# Designing a minibinder for a phytase-like domain

The target is a phytase-like domain-containing protein from Pseudomonadota.

Target sequence: MGRHNPLLPLESADHAIGDFNLIGGTRGLIIERDSRQGDPREAWADNPAEFKRIYLIDLDRTDEQGVLEKIAYIDLMNIQDPDGIAPRGTVNGIFNFPFVTIENVDRVDESTIVVANDNNYPFSIGRQQGRADDNELILLDVEDFLNAQ

Starting binder sequence: MELKIIIYFDPDDGTIYIDEFDPNSPRSRRLITYKIPPEFKNSKRLEKKLEKLIIENGIDVILKKIDD

Folding the sequences together gives this model.
């Protein structure tokens, strides 16, 4: 048996895997993201971010080729912020995470994950025109996602 | 899914912002602004340390420290 590492099927050849962590047993979280930056809702972003996702996977759930099933996903370009707690990045109650590199995801508790970008300081400009990105660390309420089967 | 907390590591002005959603209050914002000490100007290192603390200790440890 020469095969022992499962494969994540990328939605595009231009995407990259940002992080992977097991969160209990064989279940894990994986970041898949494009290499674009900039808020698609803003006119200044010439080639804005389109694909920033976290997948729930299970290392025991592969096809016969070892390709991981993507059990569920969350879209980091479509995070609910109805009370506008983020000073930047929320438009009409929707917060996004439009950074080139999103490098950390892990489980905090039964309903919460942490996600963080790498700002590539001072080169990346994903959030605000003319302003080098911050590193941002966000906590998301995602109970249904974490429990998806 | 819903944004619960955001922490900024702003390298230009040296500030950490922590904002929190409280579903029981329309003014549910984190009230802390914290200046980054010069030794943490590399905010990626501080970000990873905070991430590790949150994972190891849960969010309540961070919130308790804010109340001090």
């Amino acid at each position: 048996m020469g095969r022992h590492n499962p494969l994540l099927p990328l939605e595009s050849a231009d995407h990259a895997i940002g992080d992977f962590n097991l969160i209990g047993g064989t279940r894990g979280l994986i970041i898949e993201r494009d290499s674009r930056q900039g808020d698609p809702r803003e006119a200044w972003a010439d080639n804005p971010a389109e694909f920033k996702r976290i997948y729930l996977i299970d290392l025991d759930r592969t096809d016969e080729q070892g390709v991981l099933e993507k059990i569920a996903y969350i879209d980091l370009m479509n995070i609910q912020d109805p009370d506008g707690i983020a000073p930047r990045g929320t438009v009409n109650g929707i917060f996004n995470f439009p950074f080139v590199t999103i490098e950390n995801v892990d489980r905090v508790d039964e309903s919460t994950i942490v996600v963080a970008n790498d700002n590539n300081y001072p080169f990346s400009i994903g959030r605000q025109q003319g302003r080098a990105d911050d590193n941002e660390l966000i906590l998301l309420d995602v109970e249904d996602f974490l429990n998806a089967q | 899914m819903e944004l619960k907390i955001i922490i900024y590591f702003d390298p230009d002005d040296g500030t950490i912002y922590i904002d929190e959603f409280d579903p029981n209050s329309p003014r549910s914002r984190r009230l802390i602004t914290y200046k980054i000490p010069p030794e943490f100007k590399n905010s990626k290192r501080l970000e990873k340390k905070l991430e590790k603390l949150i994972i190891e200790n849960g969010i309540d440890v961070i919130l308790k420290k804010i109340d001090d």

Every structure and binding outcome described here is computed rather than measured.

## Round 1

How is predicted binding affected by F9Y, in the binder's first strand?

Hardly at all, so the starting design remains the parent sequence. The start cannot be placed reliably on the target, whereas Y9 rests against target N135 and forms a backbone-to-backbone hydrogen bond with it. These contacts bring no clear gain.

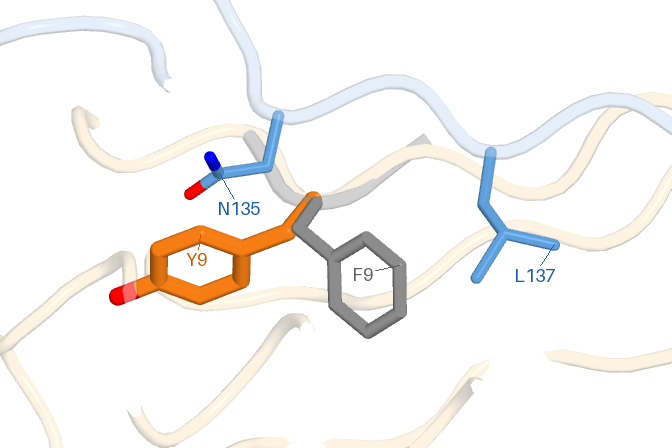
F9Y near target N135 and L137, with the old side chain gray, the new one orange and target residues blue. Only one of the repeated predictions is pictured each time, with dashes for its possible hydrogen bonds; the text follows the consensus of the predictions, so the two can differ.

## Round 2

Does S43H, in the binder's first helix, impair predicted binding?

No, it is left about the same, and the substitution is not kept. H43 finds no consistent partner on the target.

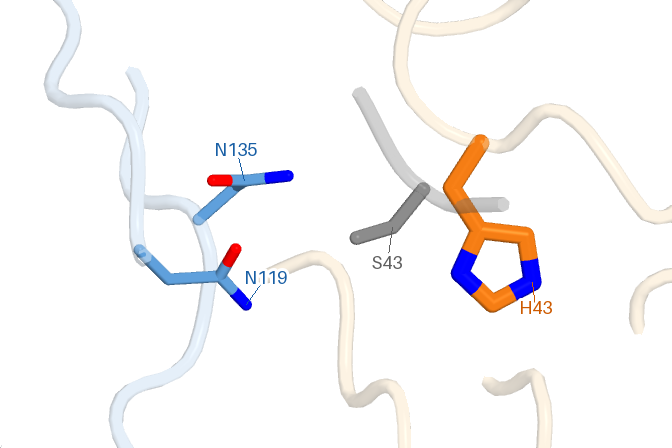
S43H with target N119 and N135.

## Round 3

Is the I6A variant predicted to be the better binder?

No, it is comparable, and the parent sequence stays. The binding arrangement is uncertain with either side chain at this first-strand position, so there are no contacts to compare.

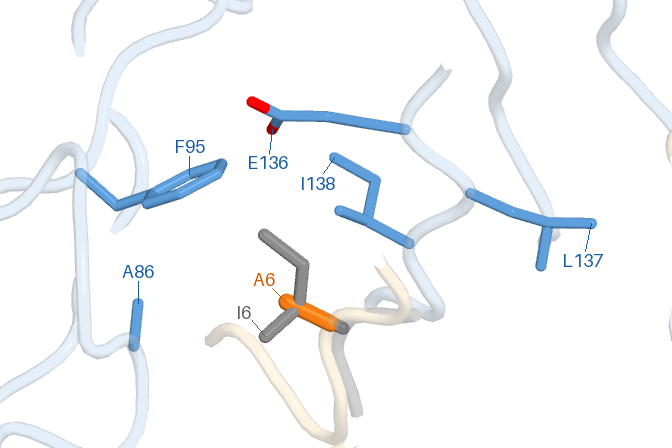
I6A with target A86, F95 and I138.

## Round 4

Would you expect P11I, D19Q and I54E together to make the binder stick better?

Predicted binding gets worse, and the set is dropped. The substitutions fall in a loop, the second strand and the first helix, respectively. Neither design docks convincingly, leaving the decline unexplained.

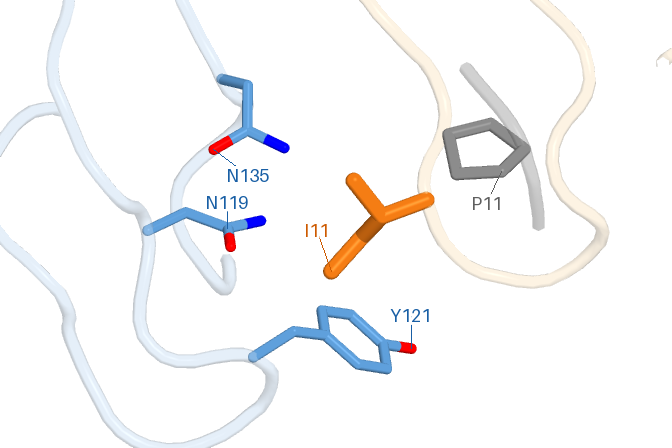
P11I with target N119, Y121 and N135, the old binder overlaid on the new pose.

## Round 5

Is there any predicted binding penalty from I7R, Y8Q and R29K?

Yes, and they are discarded. The first two put polar side chains in place of greasy and aromatic ones on the first strand, while R29K keeps a positive charge on the third. Without a dependable model of the complex, none can be singled out.

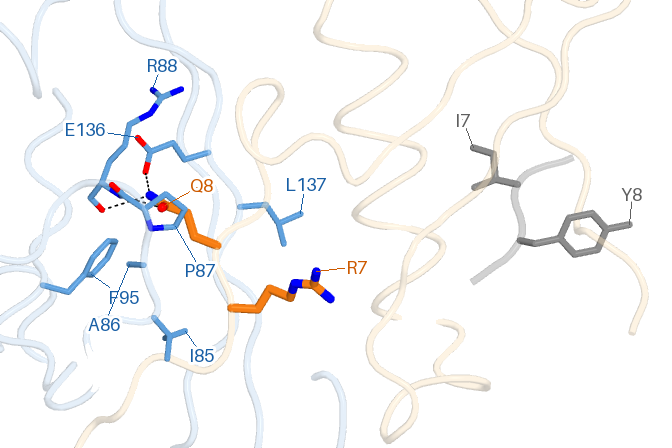
Y8Q and I7R with target P87, R88, E136 and L137, the old binder overlaid on the new pose.

## Round 6

Which way does predicted affinity move with E2Y, L3D and K4L?

Downward, so the start is still the parent sequence. These substitutions swap charged and hydrophobic character along the beginning of the first strand, but no trustworthy contacts are available to explain the loss.

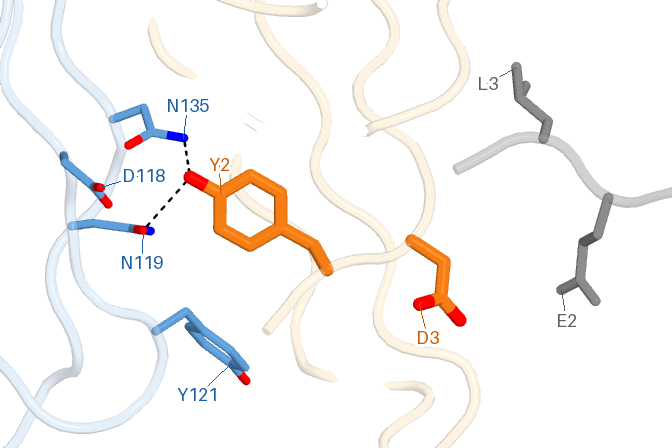
L3D and E2Y with target D118, N119, Y121 and N135, the old binder overlaid on the new pose.

## Round 7

How is predicted binding affected by F9Y, D19F and E51I?

It improves, and this variant becomes the parent sequence. The binder now has a defined placement: Y9 makes its backbone hydrogen bond to target N135, F19 lies against target P87, and I51 in the first helix meets target N104, V114 and L137.

F9Y did little alone, so replacing two acids with hydrophobic residues facing largely nonpolar surfaces probably matters. Their separate contributions are unknown.

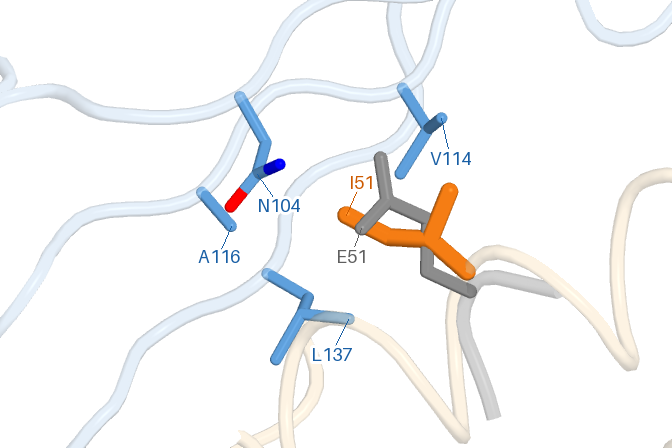
E51I with target N104, V114, A116 and L137.

## Round 8

Do F19L, R29Q and I59Y impair predicted binding?

Yes, and none is kept. L19 still contacts target P87. R29 hydrogen-bonds to the backbone of target G84 and A86 and lies along I85 and P87, whereas the shorter Q29 only bonds to the I85 backbone. In the second helix, Y59 loses the isoleucine's contact with target L139. Either loss could outweigh a new contact between binder D12 and target Y121.

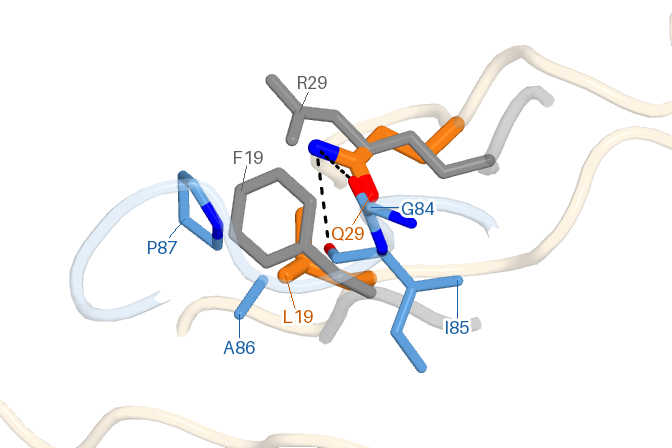
R29Q and F19L with target G84, I85, A86 and P87.

## Round 9

Is the variant with Y9N, R27F and I51L predicted to be the better binder?

No, it is about level, and the parent sequence is unchanged. N9 retains the bond to target N135, which uses backbone atoms and needs no ring. Binder loop position 27 only grazes target D83 either way. L51 meets the same target residues as I51, suggesting that a similarly sized hydrophobe will serve.

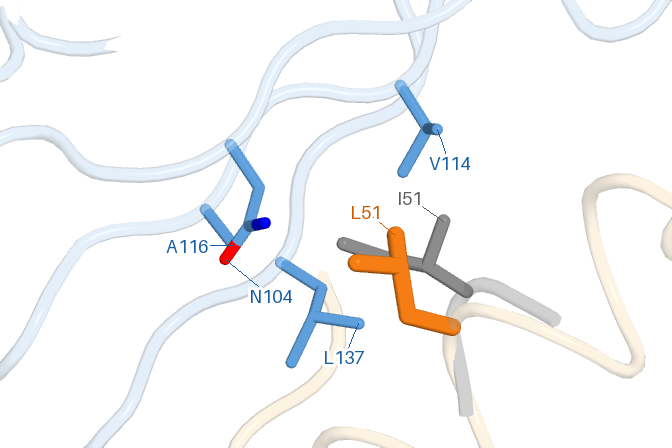
I51L with target N104, V114, A116 and L137.

## Round 10

Would you expect Y8F, F21M and K48N to tighten the binder's grip?

Predicted binding stays roughly where it was, so they are not adopted. F8 keeps the tyrosine's contacts with target P87, D134 and E136 but loses R88. M21 covers target D83 and I85 as F21 does, and N48 gives up only a marginal touch on target E103 and N104. Binder L3 and I55 pick up target A86 and V108, respectively, with no clear net benefit.

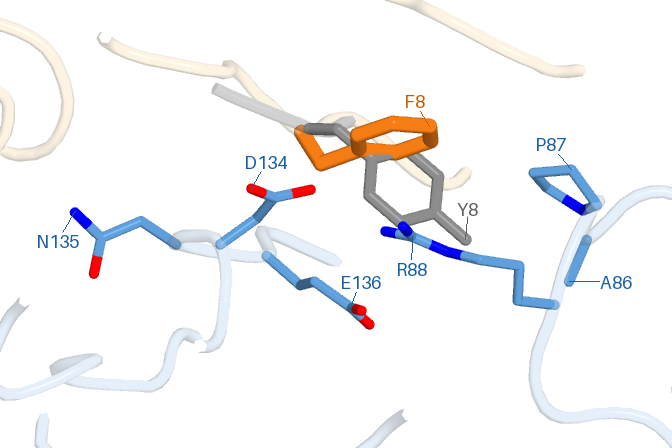
Y8F with target P87, R88, D134 and E136.

## Round 11

Do I6P, Y9F and F21P carry a predicted binding penalty?

Yes, a large one, and they are rejected. The binder can no longer be placed with confidence. In the parent sequence, I6 sits against target A86, F95 and I138, and F21 against D83 and I85. Proline lacks a backbone NH and fits poorly within strands, so the two prolines may disrupt the binder's sheet, though neither is tested alone.

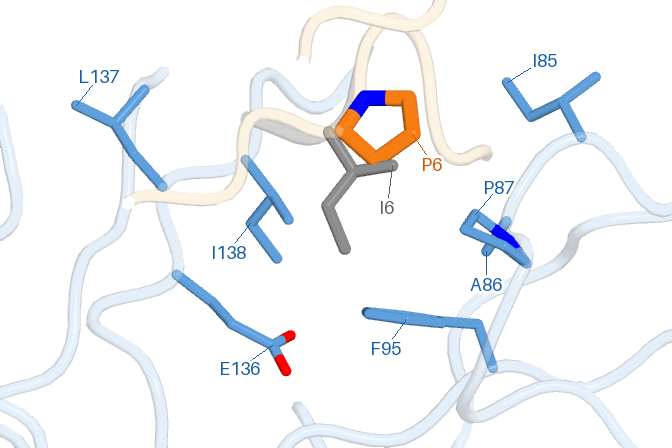
I6P with target A86, F95 and I138.

## Round 12

In which direction does I55K move predicted affinity?

Sharply upward, giving a new parent sequence. I55, in the first helix, merely rests against target D106. K55 forms a salt bridge with that acid and also lies against target V108. Lysine seems to suit the site by pairing a greasy stem with a positive tip.

Elsewhere, binder S43 and E47 gain hydrogen bonds to target N135 and N104, respectively, and I59 reaches target T112. Binder K4 loses its packing on target L140 and D141, and P11 leaves target Y121.

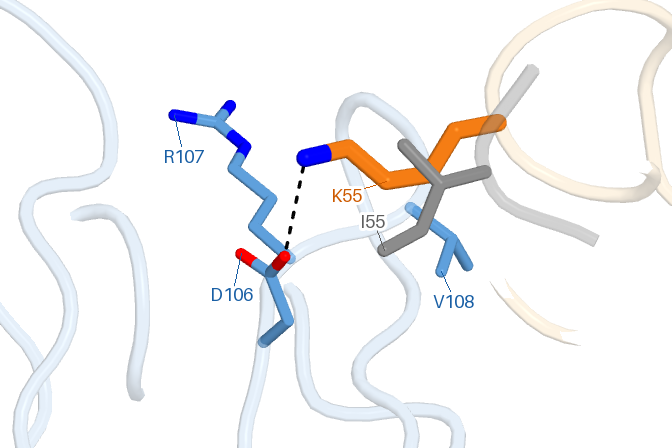
I55K with target D106, R107 and V108.

## Round 13

What do I5T, I6A and R29I do to predicted binding?

They weaken it greatly and are dropped. T5 loses the backbone hydrogen bond to target L139 and hardly reaches that residue. A6 is out of contact with target A86, F95 and I138. I29 still meets target I85, but its side chain cannot reproduce arginine's hydrogen bonds to G84 and A86. Both the strand pairing and the hold on the target loop appear to loosen, with no single cause isolated.

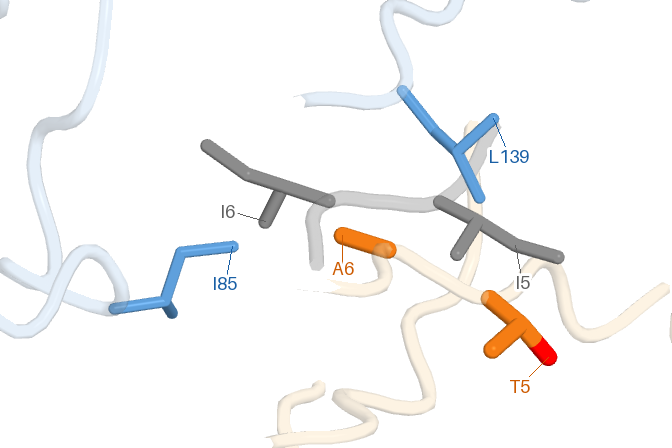
I6A and I5T with target I85 and L139, the old binder overlaid on the new pose.

## Round 14

Is predicted binding impaired by E20A, I51E and I54G?

Yes, severely, and the parent sequence stands. The variant has no reliable docked arrangement. E20 only skims target I85, so the helix substitutions are likelier causes. I51E puts a charge where isoleucine covers target V114 and L137, while I54G removes the side chain touching target V108 and may destabilize the helix.

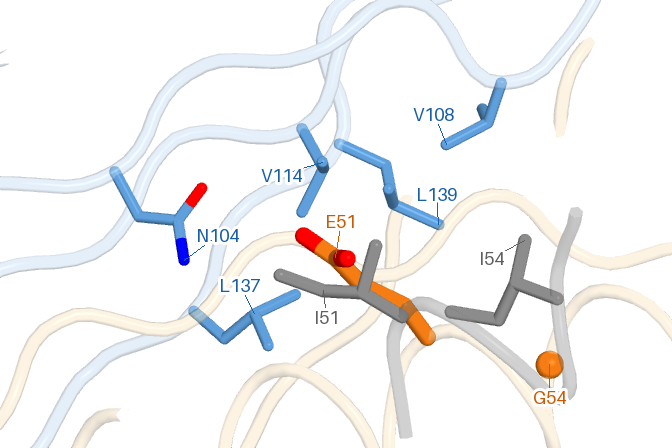
I51E and I54G with target V108, V114 and L137, the variant overlaid on the earlier design's pose.

## Round 15

Do R29N, I51A and K55M make a better predicted binder?

No, a far worse one, which is discarded. N29 keeps target G84 and I85 but loses A86 and P87. The small A51 no longer reaches target L137. Neutral M55 touches target D106 without a salt bridge and loses V108, consistent with the value of lysine seen in round 12. Gains elsewhere, including a salt bridge from binder D10 to target R131, do not compensate.

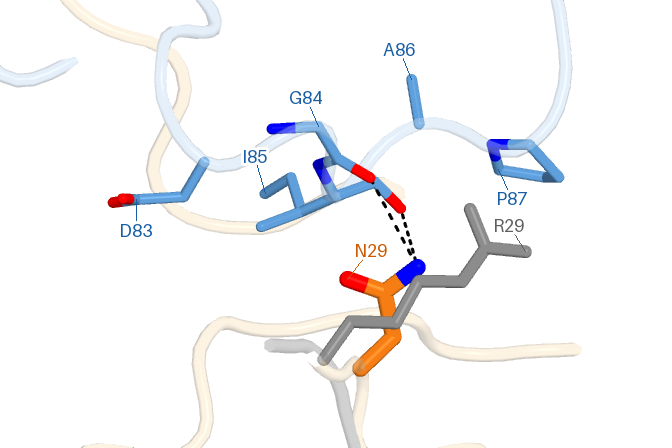
R29N with target G84, I85, A86 and P87.

## Round 16

Would you expect E2K, F19W and K55E to help the binder hold on?

Predicted binding becomes much worse, and the set is not kept. K2 turns a like-charge encounter with target D83 into a salt bridge, and W19 still lies on target P87. E55, however, puts a negative charge beside target D106. Given round 12, that reversal is the likeliest cause, and it could mask any benefit from K2.

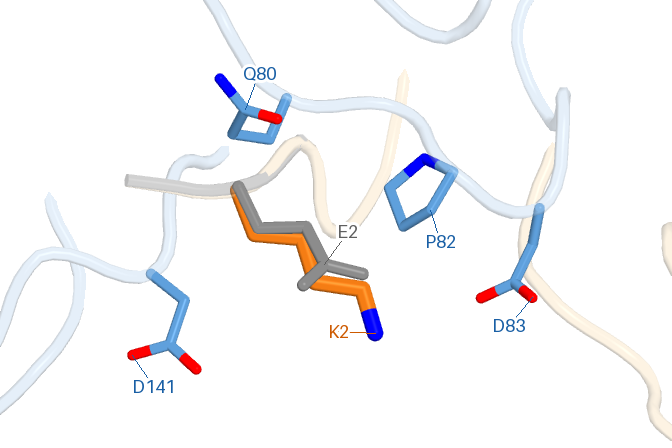
E2K with target Q80, P82, D83 and D141.

## Round 17

Is any predicted binding penalty attached to I6A, F19Y and E47V?

None; binding improves, and all three are kept. A6 retains only target A86, giving up F95 and I138, while Y19 stays on target P87. V47 trades glutamate's hydrogen bond to target N104 and contact with A116 for packing against N135 and L137, plausibly extending the helix's hydrophobic face.

Binder Y8 also gains a hydrogen bond to the backbone of target R88, and D10 a salt bridge with target R131, while R29 loses its bond to target A86. No substitution can take sole credit, but I6A is evidently tolerated here, so it need not have caused the decline in round 13.

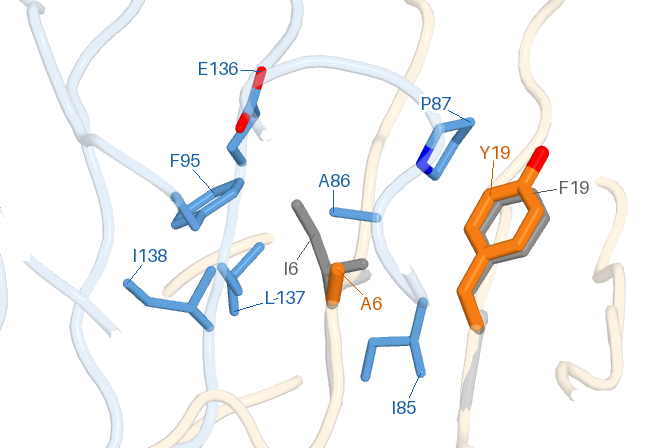
I6A and F19Y with target A86, P87, F95 and I138.

## The final design and what the target wants

The round 17 variant is the best overall, with a confidently modelled interface and far better predicted binding than the start. It carries I6A, F9Y, D19Y, E47V, E51I and I55K.

Final binder sequence: MELKIAIYYDPDDGTIYIYEFDPNSPRSRRLITYKIPPEFKNSKRLVKKLIKLIKENGIDVILKKIDD

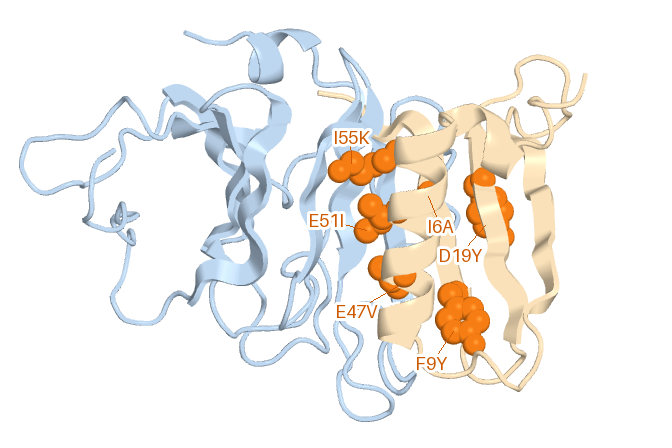
The final complex, with the target pale blue, the binder pale orange and side chains that differ from the start as orange spheres.

The predictions favor an intact first strand, with the backbone of binder K4, I5, I7 and Y9 pairing with target L139, L137 and N135. Position 6 can be small, and position 9 need not be aromatic.

On the first helix, they favor a positive side chain at 55, opposite target D106, which has the clearest single-substitution support. They also favor isoleucine or leucine at 51, near target V114, with hydrophobic V47, I54 and second-helix I59 covering target L137, V108 and L139.

Along the target loop around I85 and P87, the favored binder residues are aromatics at 8 and 19, a hydrophobe at 21 and arginine at 29. Every variant replacing R29 fares worse, although always alongside other substitutions.

With the same caution about combined changes, the predictions argue against strand prolines, acidic or tiny residues at 51, glycine at 54, and a neutral or negative side chain at 55.